A tyrosine stands among the leucines and isoleucines of a β-sheet at the site studied here, on a bacterial NIPSNAP family containing protein. A polar loop and a helix border the sheet, and a 73-residue minibinder lays two helices across it. Every structure and outcome below comes from prediction, and no affinity has been measured.

Target sequence: MRVVEILLYTLKTGTGGEFHKLMQEISVPLQRSVGMDVVAFGNSLHDPDAYYLIRSYDNVDHLSSSQDAFYKSDAWRNGPRAEIIERIGTRLKSVVSLTSDAIEELRRAGM

Starting binder sequence: SKEEAKRQVQHTFNLIEHLLENPSPGVLMLIEELLRNAAKIMIENGIVDKEYIDGYKKYTEKYKRSKKKIAKR

In silico complex, binder last:
Amino acid sequence: MRVVEILLYTLKTGTGGEFHKLMQEISVPLQRSVGMDVVAFGNSLHDPDAYYLIRSYDNVDHLSSSQDAFYKSDAWRNGPRAEIIERIGTRLKSVVSLTSDAIEELRRAGM
Amino acid sequence: SKEEAKRQVQHTFNLIEHLLENPSPGVLMLIEELLRNAAKIMIENGIVDKEYIDGYKKYTEKYKRSKKKIAKR
């Protein structure tokens, strides 16, 4: 069993395209560069200003330490942070346990 | 705000709809959690609009059908 974090963002109207560019070109590569498993991310097909980010971790302690390390890093704080945060309206976070097989199914489903 | 909460519920429903296009045992576990989260948001924010109640019932029913199909395997 692994731990899966699902983040559902509602973005400020009209900002979904630029938010995705920031995620795809800067934020997700930064997350992966420090060993975070970004399983899926992207805009909702029904609302371009709604966004999904799904990440996996070994356990809840790994989730906590990974997030603490990443969000306190200079690369994040001095890089994309301001542009990403200014576009976020609301955030919903869910944390669940899934098997590695379930995570791979979710990764293949795409977002 | 109640309007922001409604946007989150709709966003949650949209994700569930996408996941139900290719259901699997692992994906069904995620859908169950998303349904629980949607209901929690609706209850906590007093969302009783017919659109959202009907949406919740619709996705709960689709989830149950997919779960039954997979359990028969």

The binder's first helix runs past target Thr90, Leu8 and Tyr52 and the loop bearing His46 and Asp47. Its second helix faces target Ile6, Leu92, Ser94 and Val96. Each design mutates the binder and is compared with its parent sequence, the best one up to that point.

## Design 1: Positions 7 and 29

Arg7→Tyr is paired with Met29→Leu. In the first helix, Arg7 forms a salt bridge with target Asp47, rests on Thr10 and hydrogen-bonds to the backbone of Leu11 and Asp49. In the second, Met29 only grazes target Met1 and Ser97. The pair yields a binder predicted to grip the target far less firmly than the parent sequence. No reliable binding arrangement emerges. Losing the arginine's polar contacts is a plausible cause, although the mutations are not separated here.

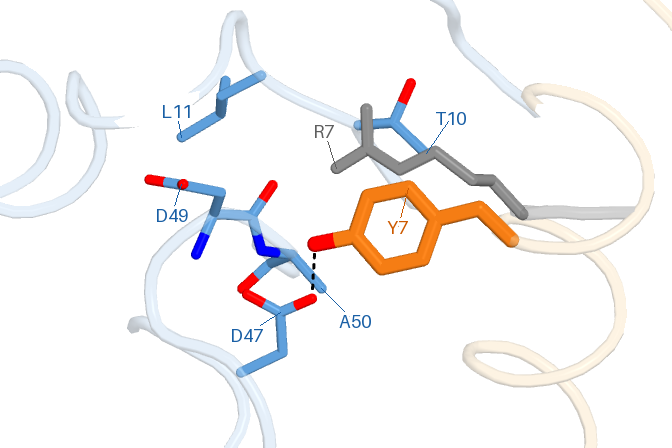
Arg7→Tyr is shown with the old side chain in gray, the new one in orange, and target Thr10, Leu11, Asp47, Asp49 and Ala50 in blue. Dashes in these pictures mark polar contacts in a single prediction; a bond that most other predictions lack is treated as absent in the text.

## Design 2: Position 14

Asn14→Tyr enlarges a first-helix residue that lies against target His46. Given this mutation, the design is expected to fall short of the parent sequence in binding. The binder cannot be placed with confidence, so contacts offer no explanation.

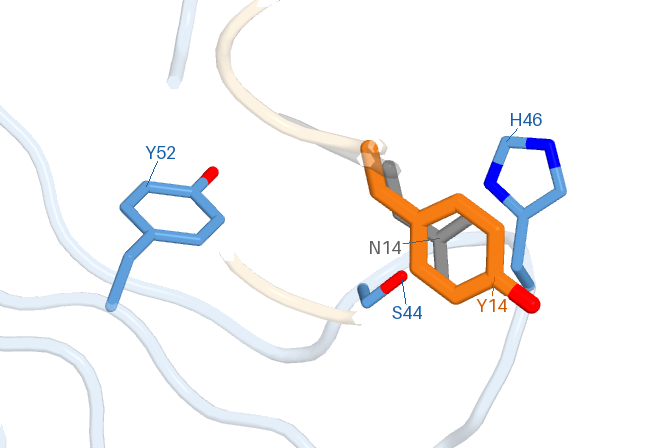
Asn14→Tyr is shown beside target Ser44, His46 and Tyr52.

## Design 3: Position 15

Leu15→Phe changes a first-helix residue that touches target Leu8, Tyr52 and Met111. The predicted effect on binding is a large improvement, and this design becomes the parent sequence. Phenylalanine keeps those partners and reaches target Ile6, while binder Thr12 and Asn37 gain contact with target Leu8 and Leu92, respectively. The broad ring probably covers the hydrophobic face of the sheet more fully than leucine can.

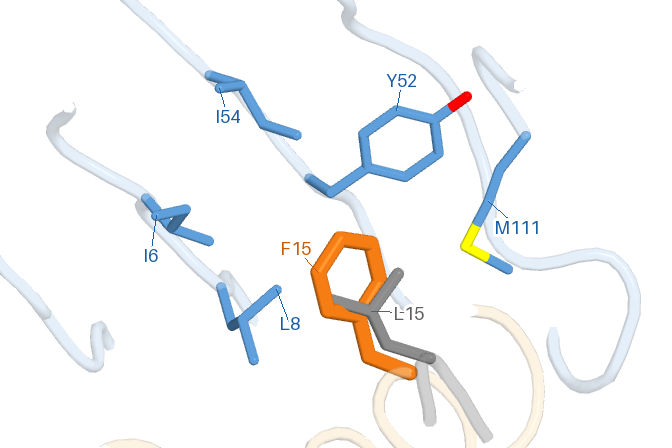
Leu15→Phe appears among target Ile6, Leu8, Tyr52, Ile54 and Met111.

## Design 4: Position 7

Arg7→Met removes the charged group that pairs with target Asp47 and bonds to the backbone of Leu11 and Asp49. After this mutation, the binder is predicted to hold the target far more loosely than the parent sequence does. Its placement becomes uncertain. Methionine is long and flexible but has neither a charge nor side-chain hydrogen-bond donors, which suggests that arginine's guanidinium group anchors this edge of the interface.

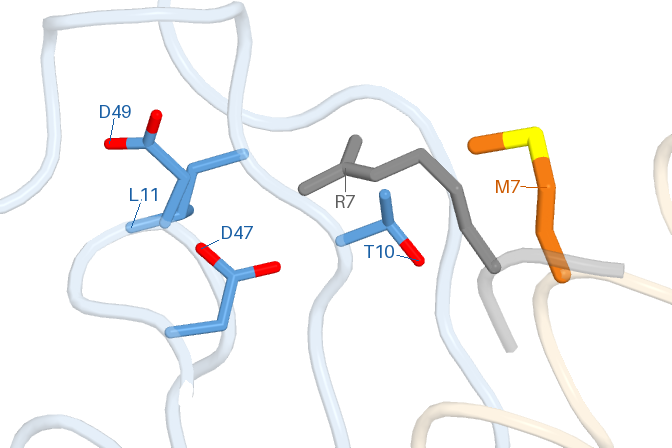
Arg7→Met is drawn with target Thr10, Leu11, Asp47 and Asp49.

## Design 5: Positions 11 and 18

His11→Asn and His18→Gln both alter the first helix. His11 sits against target Leu8, Thr10, Ala50 and Tyr51 and hydrogen-bonds to the backbone of Tyr9 and Tyr51, while binder His18 touches target Met111. The mutations yield a binder whose modelled grip is less firm than that of the parent sequence. Asn11 retains only the bond to target Tyr9, Gln18 touches target Leu45 and Met111, and binder Phe15 loses target Ile6. Reduced contact at position 11 may be responsible, though either mutation could contribute.

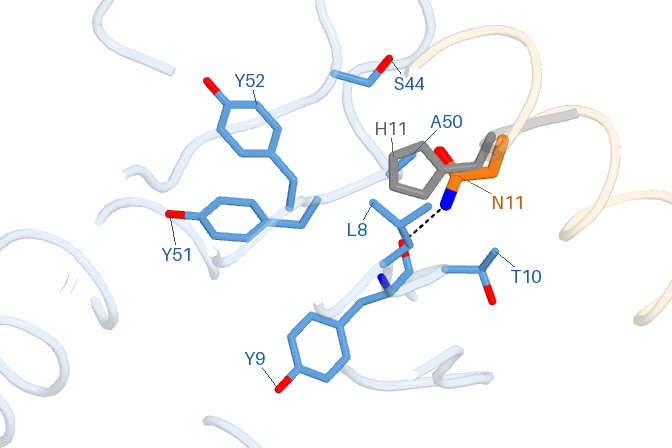
His11→Asn is shown with target Leu8, Tyr9, Thr10, Ala50 and Tyr51.

## Design 6: Position 11

His11→Ile replaces the ring that links the backbones of target Tyr9 and Tyr51 with a branched hydrocarbon. Given this change, the design is expected to fall far short of the parent sequence in binding. Isoleucine still touches target Leu8, Thr10 and Ala50, but forms neither hydrogen bond and no longer reaches Tyr51. Covering polar backbone groups without supplying partners is generally costly, so histidine probably suits this spot by combining packing with hydrogen bonding.

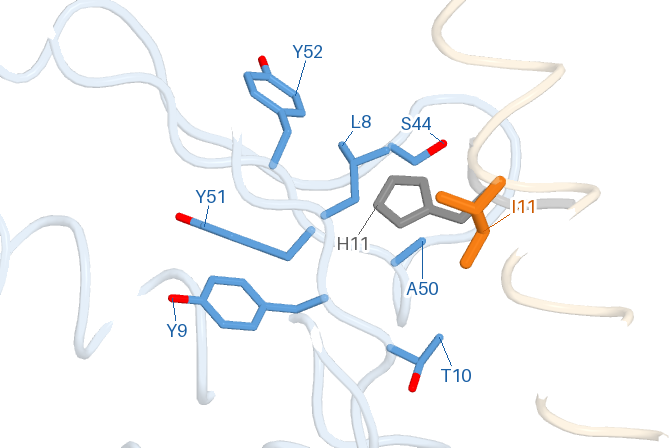
His11→Ile appears beside target Leu8, Tyr9, Thr10, Ala50 and Tyr51.

## Design 7: Position 29

Met29→Thr shortens a second-helix residue that only brushes target Ser97. The computed effect on binding is a probable improvement, and the mutation is carried forward. Threonine settles against target Val96. A compact, branched side chain may meet this strand with less loss of conformational freedom than a long methionine would.

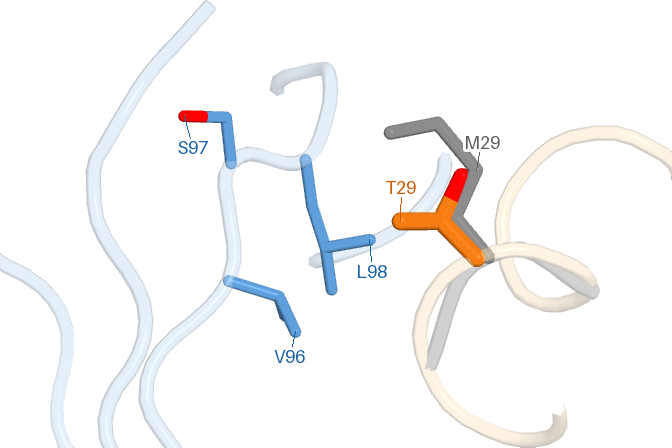
Met29→Thr is drawn with target Val96, Ser97 and Leu98.

## Design 8: Positions 17 and 26

Glu17→Thr accompanies Gly26→Trp. Glu17, in the first helix, hydrogen-bonds to target His46, while Gly26, early in the second, has only marginal contact with target Leu98 and Ala102. After both mutations, the binder is expected to hold on much more loosely than the parent sequence. Thr17 finds no steady partner. Trp26 lies against target Ala102 and Glu105 and bonds to the latter, but binder Ser24 loses its own bond to that glutamate. The lost bonds, the added bulk or both may outweigh the new contacts.

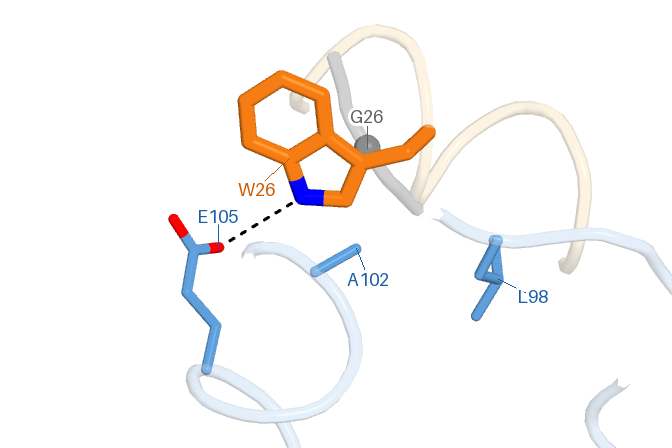
Gly26→Trp is shown near target Leu98, Ala102 and Glu105.

## Design 9: Positions 29 and 30

Thr29→Ile and Leu30→Val change neighbours in the second helix. Both old residues touch target Val96, and Leu30 also meets target Ile6. Together the mutations yield a binder predicted to grip more firmly than the parent sequence, and both are retained. Ile29 spans target Val96 and Leu98, Val30 contacts target Ile6 and Leu106, and binder His18 gains a hydrogen bond to the backbone of target Ala109. The pair seems to fit the hydrophobic surface between sheet and helix better, though neither mutation can be credited alone.

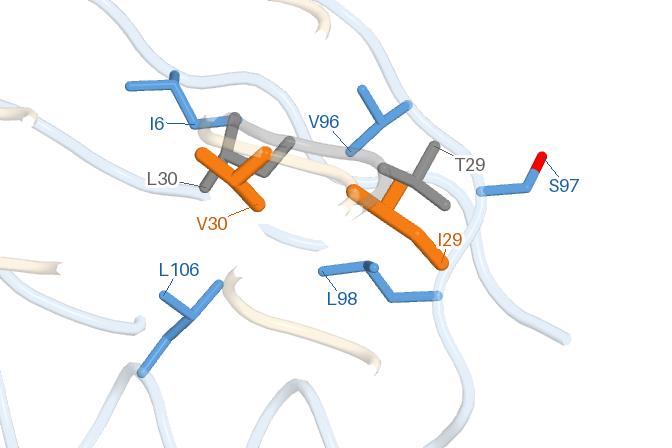
Thr29→Ile and Leu30→Val appear with target Ile6, Val96, Ser97, Leu98 and Leu106.

## Design 10: Position 15

Phe15→Leu restores the starting residue where the ring now rests on target Leu8, Tyr52 and Ile54. Given this reversal, predicted binding falls far below that of the parent sequence. Leucine touches target Leu8 and Met111 but misses Tyr52 and Ile54, and binder Gln8 and His11 also lose contacts. In agreement with design 3, the ring appears both to fill this patch and to help seat the first helix.

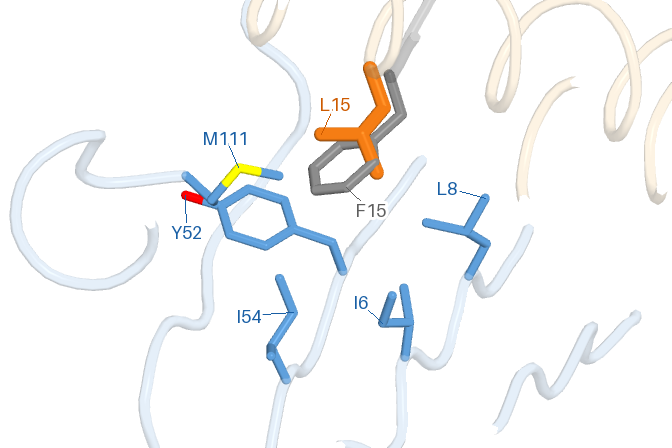
Phe15→Leu is drawn among target Ile6, Leu8, Tyr52, Ile54 and Met111.

## Design 11: Position 37

Asn37→Asp puts a negative charge on a second-helix residue that touches target Leu92 and hydrogen-bonds to Ser94. For predicted binding it is probably a wash, and the parent sequence stays. Aspartate preserves both interactions, although binder Ile41 loses contact with target Leu92. The two side chains are similar in shape and both accept hydrogen bonds, which may be all this position requires.

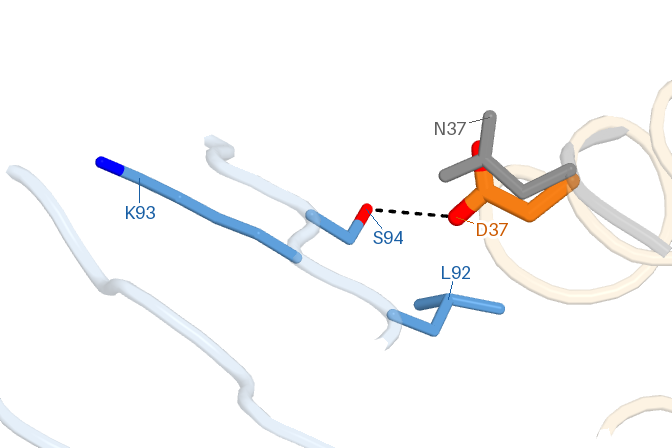
Asn37→Asp is shown alongside target Leu92, Lys93 and Ser94.

## Design 12: Position 8

Gln8→Met replaces a first-helix amide that hydrogen-bonds to target Thr90 and to the backbone of Leu8, Arg91 and Leu92. After the mutation, the modelled binder holds on about as tightly as the parent sequence, which is kept. Methionine gives up those bonds but nestles between target Leu8 to Thr10 on one side and Thr90 to Leu92 on the other. This packing plausibly compensates for the polar interactions.

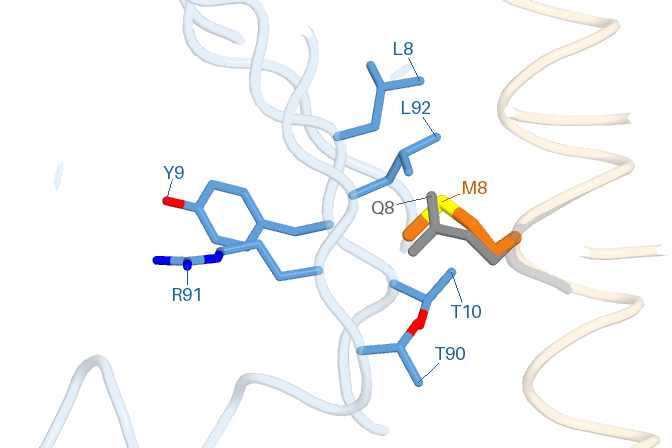
Gln8→Met appears with target Leu8, Tyr9, Thr10, Thr90, Arg91 and Leu92.

## Design 13: Position 4

Glu4→Asn shortens and neutralizes a residue near the start of the first helix, where it leans on target Thr90. It yields a binder predicted to grip about as firmly as the parent sequence and is not adopted. Asparagine keeps the same contact, suggesting that glutamate's charge and length matter little here.

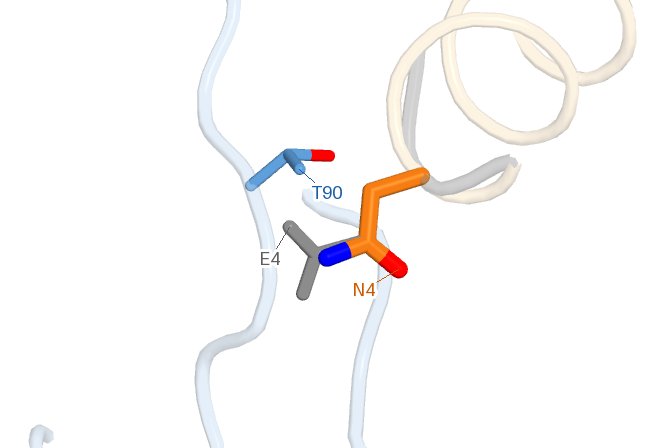
Glu4→Asn is drawn next to target Thr90.

## Design 14: Position 8

Gln8→Tyr places an aromatic ring where glutamine bonds to the target strands carrying Leu8 and Thr90. Given this mutation, the design is expected to trail the parent sequence in binding by a wide margin. Tyrosine contacts target Thr90, Arg91 and Leu92, bonding to Thr90 and the Arg91 backbone, but the link to Leu8 disappears. Binder Glu4 and His11 also lose packing. Since methionine is tolerated, the likely difficulty is a rigid ring that cannot adapt to both strands.

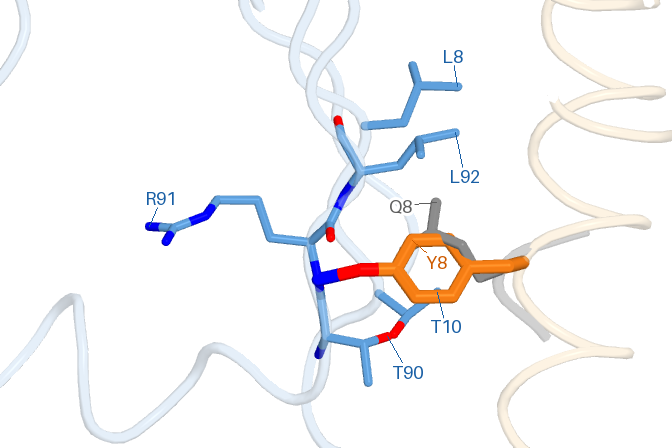
Gln8→Tyr is shown with target Leu8, Thr10, Thr90, Arg91 and Leu92.

## Design 15: Position 27

Val27→Ile extends a second-helix residue that scarcely reaches target Glu105 and Leu106. The computed effect on binding is probably negligible, so valine remains. Isoleucine makes fuller contact with both target residues, but this added packing at the rim apparently contributes little.

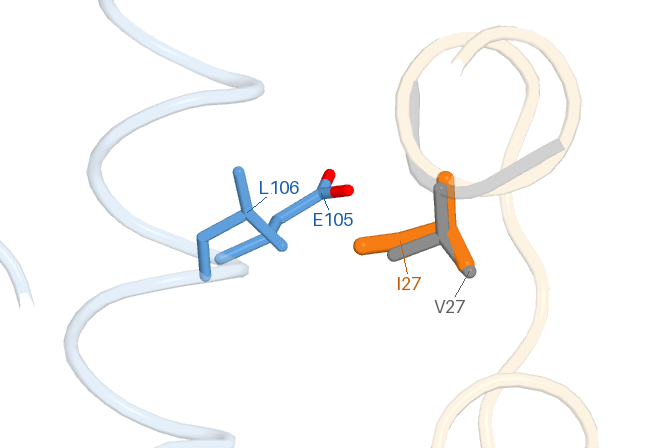
Val27→Ile appears beside target Glu105 and Leu106.

## Design 16: Position 41

Ile41→Leu shifts the branch point of a second-helix side chain resting on target Leu92. After the exchange, the binder is predicted to hold on about as tightly as the parent sequence, which again stands. Leucine meets the same target residue, with some contacts gained and others lost elsewhere. Either aliphatic shape seems adequate.

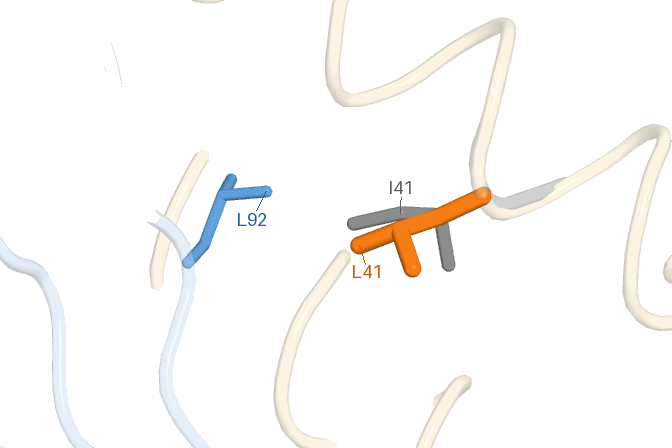
Ile41→Leu is drawn with target Leu92.

## Design 17: Positions 14 and 33

Asn14→Tyr is combined with Glu33→His. Asn14 touches target His46 from the first helix, and Glu33 touches target Val96 from the second. The pair yields a binder expected to grip less firmly than the parent sequence. Tyr14 lies against target His46 and Asp47, and His33 keeps the contact with target Val96. Meanwhile, binder Arg7 loses its bond to the backbone of target Asp49, and binder Gln8 loses those to target Leu8 and Leu92. Tyrosine may unsettle the first helix, consistent with its cost in design 2, but a contribution from His33 cannot be excluded.

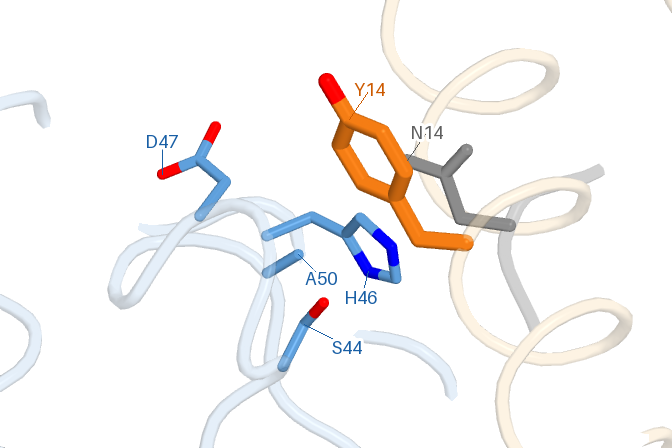
Asn14→Tyr is shown near target Ser44, His46, Asp47 and Ala50.

## What the predictions favor

Design 9 is the best overall, with a confidently modelled interface and far better predicted binding than the starting sequence. It differs from that sequence by Leu15→Phe, Met29→Ile and Leu30→Val.

Final binder sequence: SKEEAKRQVQHTFNFIEHLLENPSPGVLIVIEELLRNAAKIMIENGIVDKEYIDGYKKYTEKYKRSKKKIAKR

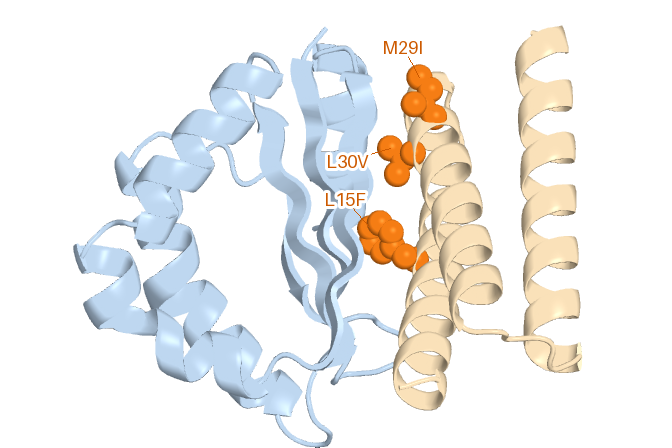
The whole final complex shows the target in pale blue and the binder in pale orange, with side chains that differ from the start as orange spheres.

The predictions favor an interface carried by binder positions 7, 11 and 15. Arginine at 7 supplies charge and hydrogen-bond donors to the target's acidic loop, histidine at 11 bonds to the backbone of two strands, and phenylalanine at 15 covers the hydrophobic patch around target Leu8 and Tyr52. On the second helix, they favor the β-branched pair Ile29 and Val30, facing target Ile6, Val96, Leu98 and Leu106.

Binder position 8 accepts a flexible, unbranched side chain, either glutamine or methionine, and positions 4, 27, 37 and 41 tolerate the modest changes tried. The predictions argue against uncharged replacements at 7, a purely aliphatic residue at 11, leucine at 15, tyrosine at 8 or 14, and the combination of Thr17 with Trp26. Overall, they favor aromatic bulk over the hydrophobic part of the sheet, with the neighbouring polar anchors left intact.